# Design review: a minibinder against the ferric uptake regulation protein

Target, the ferric uptake regulation protein: MSHSATDKPHDHHHHDDAKGFVRAVEHASEERGLRLTPLRKEVLELVAAAGKPVKAYDLLDHLRERHGNAAPPTVYRALDFLLEHGFIHKLESINAFVSCHHPAEAHQVPFLICDVCSSAQEVCDERVAELIEAQAKAFGFRPQAQTLEVHGICKHCRKG

Starting binder: QRPSEEFRDVLDEVFREEYDILMAGVDPDADDDSEAVREIYGGPAPRAFTSEEERAALRQLLGEGGLQSPELRRRAREALEREERRAR

Predicted starting complex, target first:
Amino acid sequence: MSHSATDKPHDHHHHDDAKGFVRAVEHASEERGLRLTPLRKEVLELVAAAGKPVKAYDLLDHLRERHGNAAPPTVYRALDFLLEHGFIHKLESINAFVSCHHPAEAHQVPFLICDVCSSAQEVCDERVAELIEAQAKAFGFRPQAQTLEVHGICKHCRKG
Amino acid sequence: QRPSEEFRDVLDEVFREEYDILMAGVDPDADDDSEAVREIYGGPAPRAFTSEEERAALRQLLGEGGLQSPELRRRAREALEREERRAR
Repeated sequence: MSHSATDKPHDHHHHDDAKGFVRAVEHASEERGLRLTPLRKEVLELVAAAGKPVKAYDLLDHLRERHGNAAPPTVYRALDFLLEHGFIHKLESINAFVSCHHPAEAHQVPFLICDVCSSAQEVCDERVAELIEAQAKAFGFRPQAQTLEVHGICKHCRKG
Repeated sequence: QRPSEEFRDVLDEVFREEYDILMAGVDPDADDDSEAVREIYGGPAPRAFTSEEERAALRQLLGEGGLQSPELRRRAREALEREERRAR
């Protein structure tokens, strides 16, 4: 079965990684007594399989194609659940969502976002968090939330 | 013809604002087709919107003064005008 062979330069085997991630979330949900409904799982699968940040309206389009009866609250309810329990992140600067693979603290991790291809890379270096904490302390500031998103051009897009 | 990315981004913000207001008291674990959700949205979830239905929904919301943010209201009106020109 072949669909149109339209070029998808960012599509490479994310499906296999996505399945493992979804199974890990199912396991974590059972341990925590969380209700991962079929719809919540389907939205999680779509985010995980995208390979890049995905917008809510793109998720709605996919659900409409599969079910024919999907409305914005269907997507927003699923996204809110996944966000609340730490299974996905929202990238505020581009209003899009990504899988959360970080075995995480309560706060969000920094992201590097490519303005050309929209790829998003987590920054997993504790020194960033330590630096921000030290500066906050020096100013007598108590952080309650943070968002750190760095926009630029990834190595693949820099080569043109 | 499919909507522009700009129009889709504005629609997302608009529908999200409406959703936050309407769903504030609904159990997060209620099923999407439950009576509580259908009471707020007036019945069964609609089929997928066509581009014309999306424009019509935004047009009606703007005419009713439904958006709380004046900036979002302005952006939505401008985006709708551009999208209606594209649809011709």

All structures and binding effects described here are computed predictions, not measurements.

## Helix 1 and the loops

Step 1 combined D12M, A30D and D32T in the starting binder, the first parent. D12 had hydrogen-bonded to target Y76 and N95, while the A30 backbone and the D32 carboxylate held target R77. Predicted binding went down. No reliable complex emerged; losing those polar partners may have hurt, but the mutations were not separated.

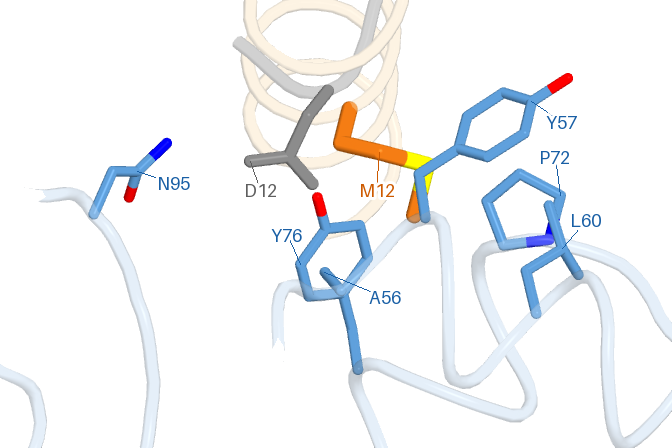
D12M near target Y57, Y76 and N95, with the old side chain gray, the new one orange and target residues blue. In every panel, a dashed line is a polar contact in that particular model; only those that persist from model to model count as bonds in the text.

Step 2 tried Y19K, D29Q and A48W. Y19 had rested against target P73, Y76 and R77, D29 had paired with target R40, and A48 had touched target R64. The variant's modelled engagement faded. Its placement was uncertain, though one possible cause is repulsion between the new lysine and target R77.

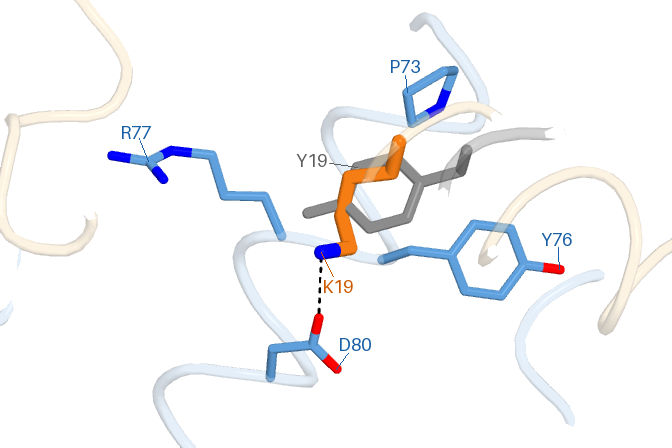
Y19K beside target P73, Y76, R77 and D80.

Step 3, R47A, shortened a loop arginine that only grazed target G68 and N69. Predicted binding was about on par with the parent, which was retained. Alanine made no lasting contact, suggesting that the arginine had contributed little in this pose.

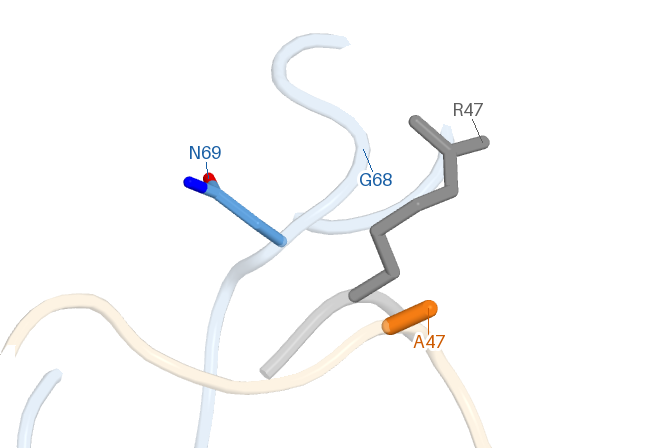
R47A near target G68 and N69.

Step 4, R16K, replaced a helix 1 arginine that lay against target Y76 and formed a salt bridge with target D80. The substitution sharply reduced predicted affinity, and the binder could not be placed reliably. Since lysine keeps the charge, the site probably depends on arginine's reach and flat guanidinium group.

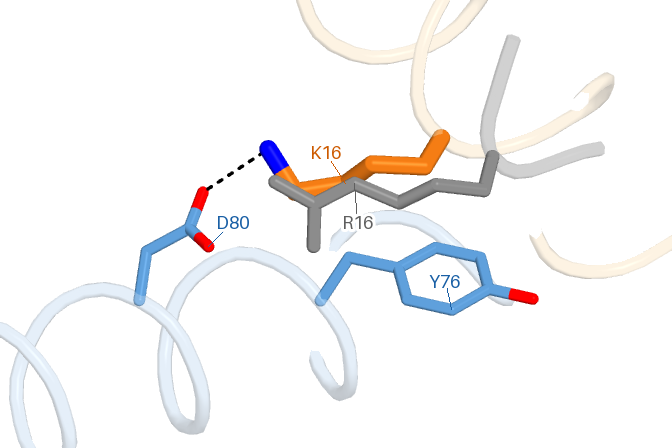
R16K beside target Y76 and D80.

Step 5, F49S, removed a loop phenylalanine that leaned on target R64. Predicted binding went up, and the variant became the parent. Serine hydrogen-bonded to that arginine, perhaps suiting its polar tip better. Elsewhere, binder D12 traded side-chain hydrogen bonds with target Y76 and N95 for contacts with target A56 and Y57, and binder R8 lost its bridge to target D61.

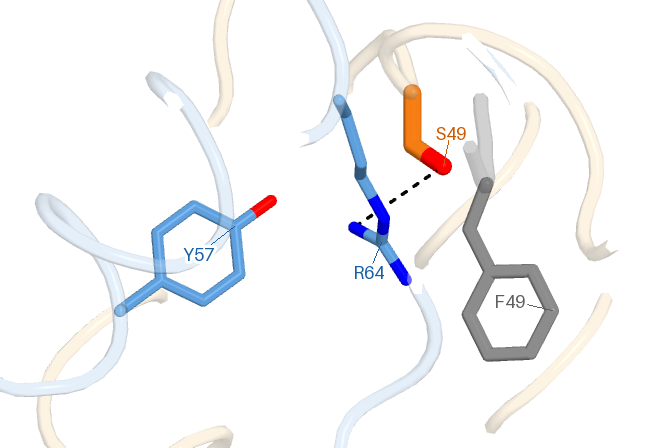
F49S near target Y57 and R64.

Step 6, Y19D, replaced the helix 1 ring spanning target P73, Y76 and R77. Modelled engagement fell steeply, leaving no dependable pose. Aspartate probably cannot cover that broad surface, and its charge may be unwelcome near target D80.

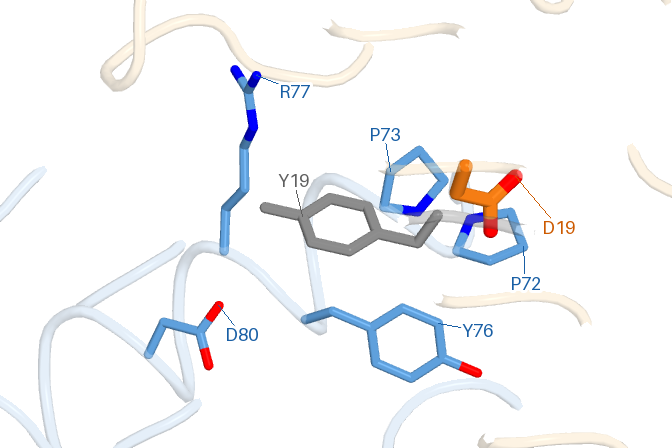
Y19D among target P73, Y76, R77 and D80.

Step 7 combined R8S, L11V and Y19L on helix 1. R8 and L11 had both touched target Y57, R8 also pairing with target D58, and Y19 had covered target P73, Y76 and R77. The variant was predicted to bind far worse than the parent, and its position was unresolved. Shrinking these side chains together plausibly removed too much packing.

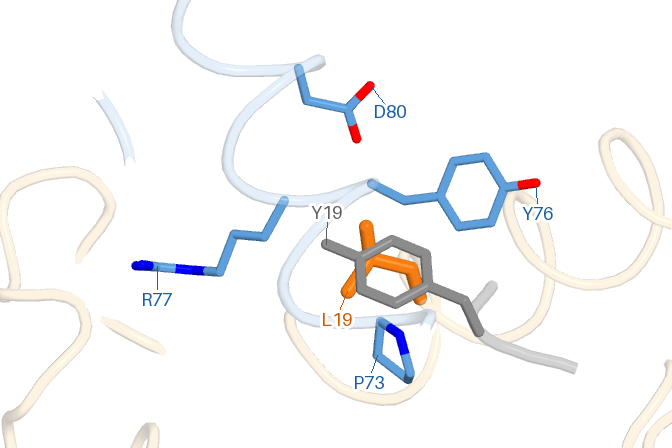
Y19L beside target P73, Y76, R77 and D80.

## Around target P72, P73 and R77

Step 8, A45V, enlarged a loop residue that touched target N69 and A71. The substitution enhanced predicted affinity and joined F49S in the parent. The pose shifted, valine reached target P73 and R77, and binder R8 and D12 recovered the polar contacts lost in step 5. The extra nonpolar surface may have favored this seating.

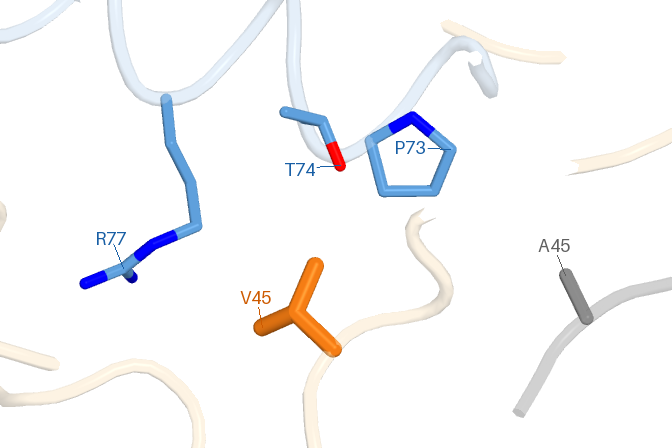
A45V near target P73, T74 and R77, with the old binder laid onto the new pose.

Step 9, F15M, changed a helix 1 residue nestled against target P72 and Y76. Computed binding went down. Methionine kept both partners, but binder V45 lost target P73 and R77, and binder P46 lost a backbone hydrogen bond to target T74. A rigid ring may brace the interface better than a flexible chain.

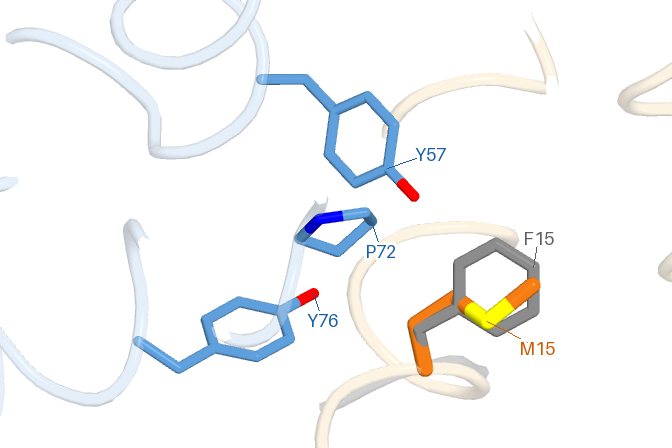
F15M among target Y57, P72 and Y76.

Step 10, D32E, lengthened the loop acid paired with target R77. The variant's predicted engagement weakened greatly. In a shifted pose, glutamate merely brushed target R35, T37 and R77, and binder V45 and P46 lost the same contacts as in step 9. The salt bridge apparently depends on length as well as charge.

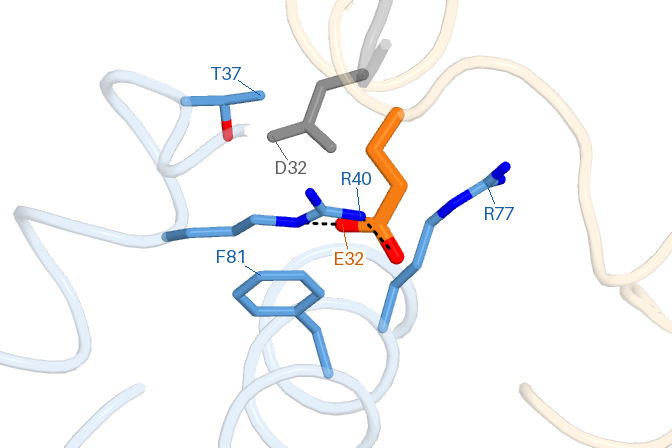
D32E near target T37, R40, R77 and F81, with the old binder laid onto the new pose.

Step 11, E18P, altered a helix 1 position with no stable target contact. Predicted binding was far inferior to the parent's. Proline made no lasting contact either, but the pose moved and binder F15 left target P72 and Y76. Lacking a backbone amide hydrogen, proline probably distorted the helix that presents the binding residues.

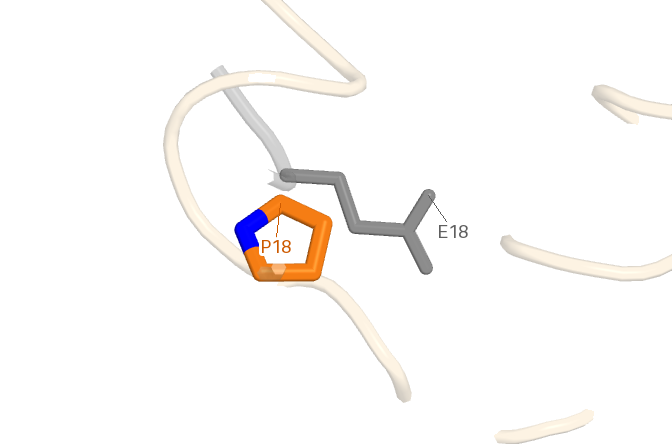
E18P, with no target residue close enough to draw.

Step 12 combined A30P, R47A and E53D. The backbones of A30 and R47 had hydrogen-bonded to target R77 and A71 respectively, while E53, on helix 3, had no regular partner. The substitutions greatly reduced predicted affinity. The binder shifted, its P30 backbone bonded to target R40, and its A47 and D53 made no persistent contact. Binder D33 gained a salt bridge to target R40, but binder D29 and D32 lost theirs. Proline may have reshaped the acidic loop, though it was never tested alone.

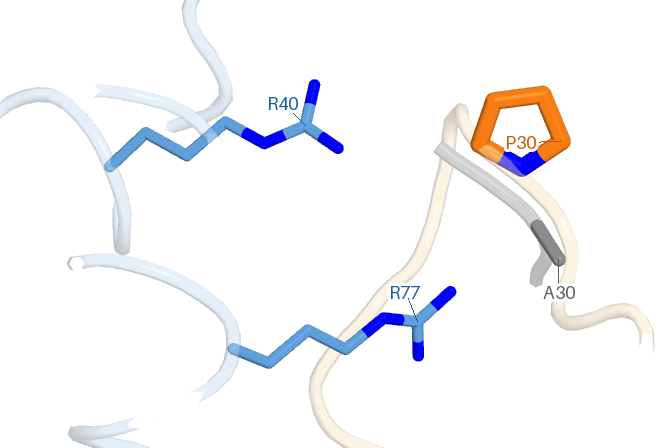
A30P beside target R40 and R77.

## Helix 2 and the following loop

Step 13 introduced E39R, G43L and A48S. E39 on helix 2 and G43 in the loop had no consistent target partners, and A48 had rested on target N69. Predicted binding went up, and all three mutations entered the parent. R39 and L43 still made no lasting contact, and S48 only skimmed target R64, so their own contacts do not explain the gain. The effect may be indirect: a shifted pose brought binder V37 against target R77, and binder I40 and Y41 against target P73, although binder D31 lost its bridge to target R35.

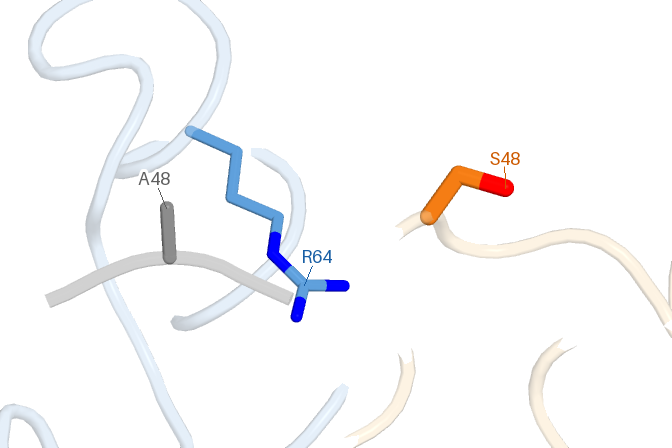
A48S near target R64, with the old binder laid onto the new pose.

Step 14 tried A30E, V45A and R47P. The A30 backbone had bonded to target R77, V45 now sat against target A71 and P72, and R47 grazed target R64. Modelled engagement faded markedly. E30 kept the backbone bond and P47 reached target Y57, R64 and P72, but A45 lost contact, and binder R2 and S49 both let go of target D61. Lost valine packing or a stiffened loop could have outweighed the new contacts.

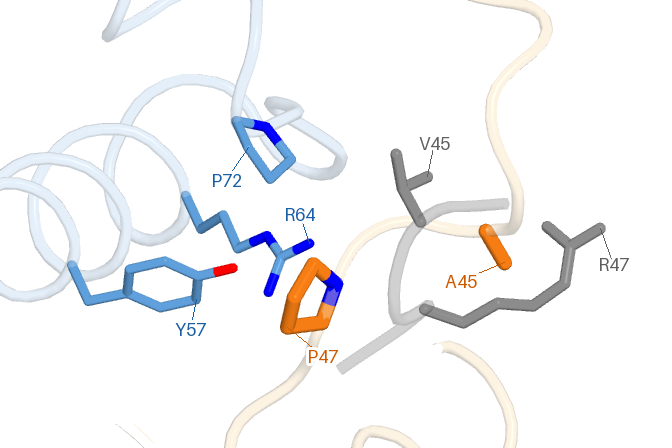
R47P and V45A near target Y57, R64 and P72, with the old binder laid onto the new pose.

## Around target Y57 and D61

Step 15 combined R2N, R8H and D12L. Both arginines had paired with target D61, R8 and D12 had touched target Y57, and D12 had hydrogen-bonded to target Y76 and N95. The variant was predicted to be a far poorer binder than the parent. No trustworthy pose was found, plausibly because so much of this polar network disappeared at once.

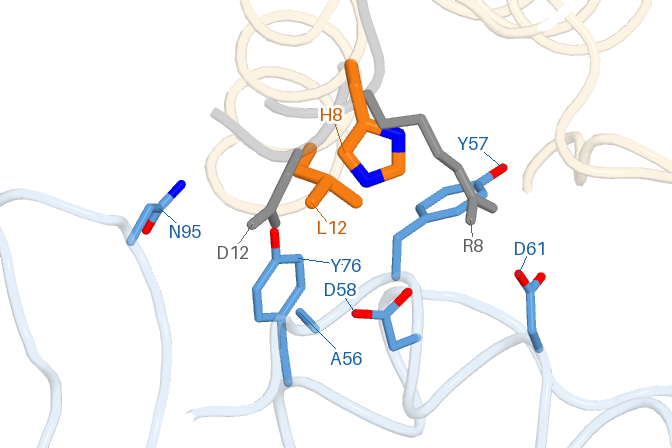
D12L and R8H near target Y57, D61, Y76 and N95.

Step 16 paired R2N and D12L with P28Q. R2 and D12 had the partners just described, and the P28 backbone had bonded to target R77. These substitutions strongly reduced computed affinity. N2 made no stable contact, L12 lay against target Y57 and P72 and kept only the backbone bond to target Y76, and Q28 met target R40 and D80. Binder D9 lost target K55, while binder R8 approached the like-charged target R64. The added packing seemingly could not repay the polar losses.

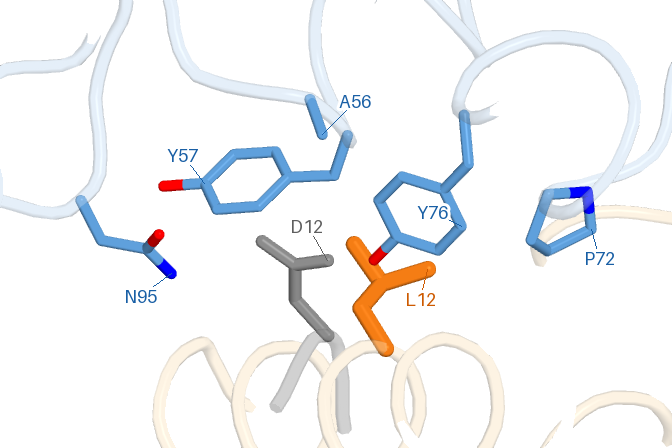
D12L among target Y57, P72, Y76 and N95.

Step 17, E54I, replaced a helix 3 glutamate that lightly touched target Y57. Predicted binding went down steeply. Isoleucine found no lasting partner, and binder R2, L11 and V37 lost target D61, Y57 and R77 respectively. Local contacts explain little here; the acid may have helped orient the binder.

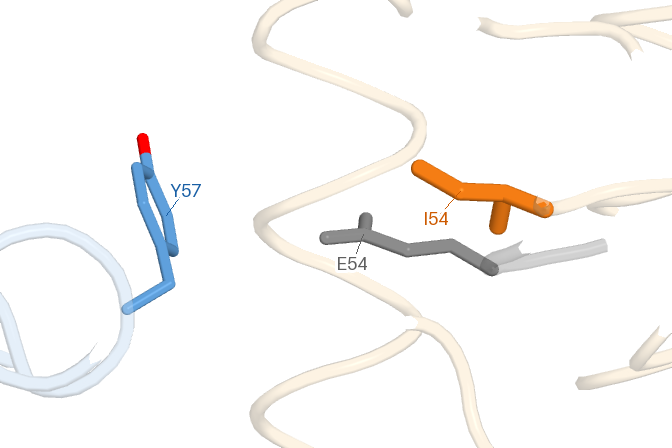
E54I near target Y57.

## The whole interface

The best design came from step 13 and carried E39R, G43L, A45V, A48S and F49S. It was predicted to bind far better than the starting binder, with a confidently modelled interface.

Its sequence: QRPSEEFRDVLDEVFREEYDILMAGVDPDADDDSEAVRRIYGLPVPRSSTSEEERAALRQLLGEGGLQSPELRRRAREALEREERRAR

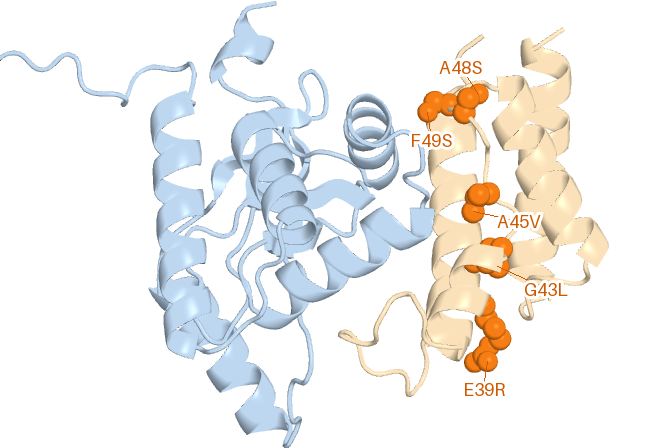
The final complex, with the target pale blue, the binder pale orange and side chains that differ from the start as orange spheres.

The predictions favored an intact helix 1 carrying aromatic F15 and Y19 against target Y76, and arginine at 16 to reach target D80. In the following loop, they favored aspartate at 32 for target R77. Combined mutations gave weaker support for keeping binder R2 and R8 opposite target D61, binder D12 opposite target Y76 and N95, and binder D29 opposite target R40.

The gains came from helix 2 and the loop after it: nonpolar valine at 45, small polar serine at 49, and R39, L43 and S48 as a set. The predictions argued against proline within helix 1, isoleucine in place of E54, and even the seemingly conservative mutations R16K, D32E and F15M.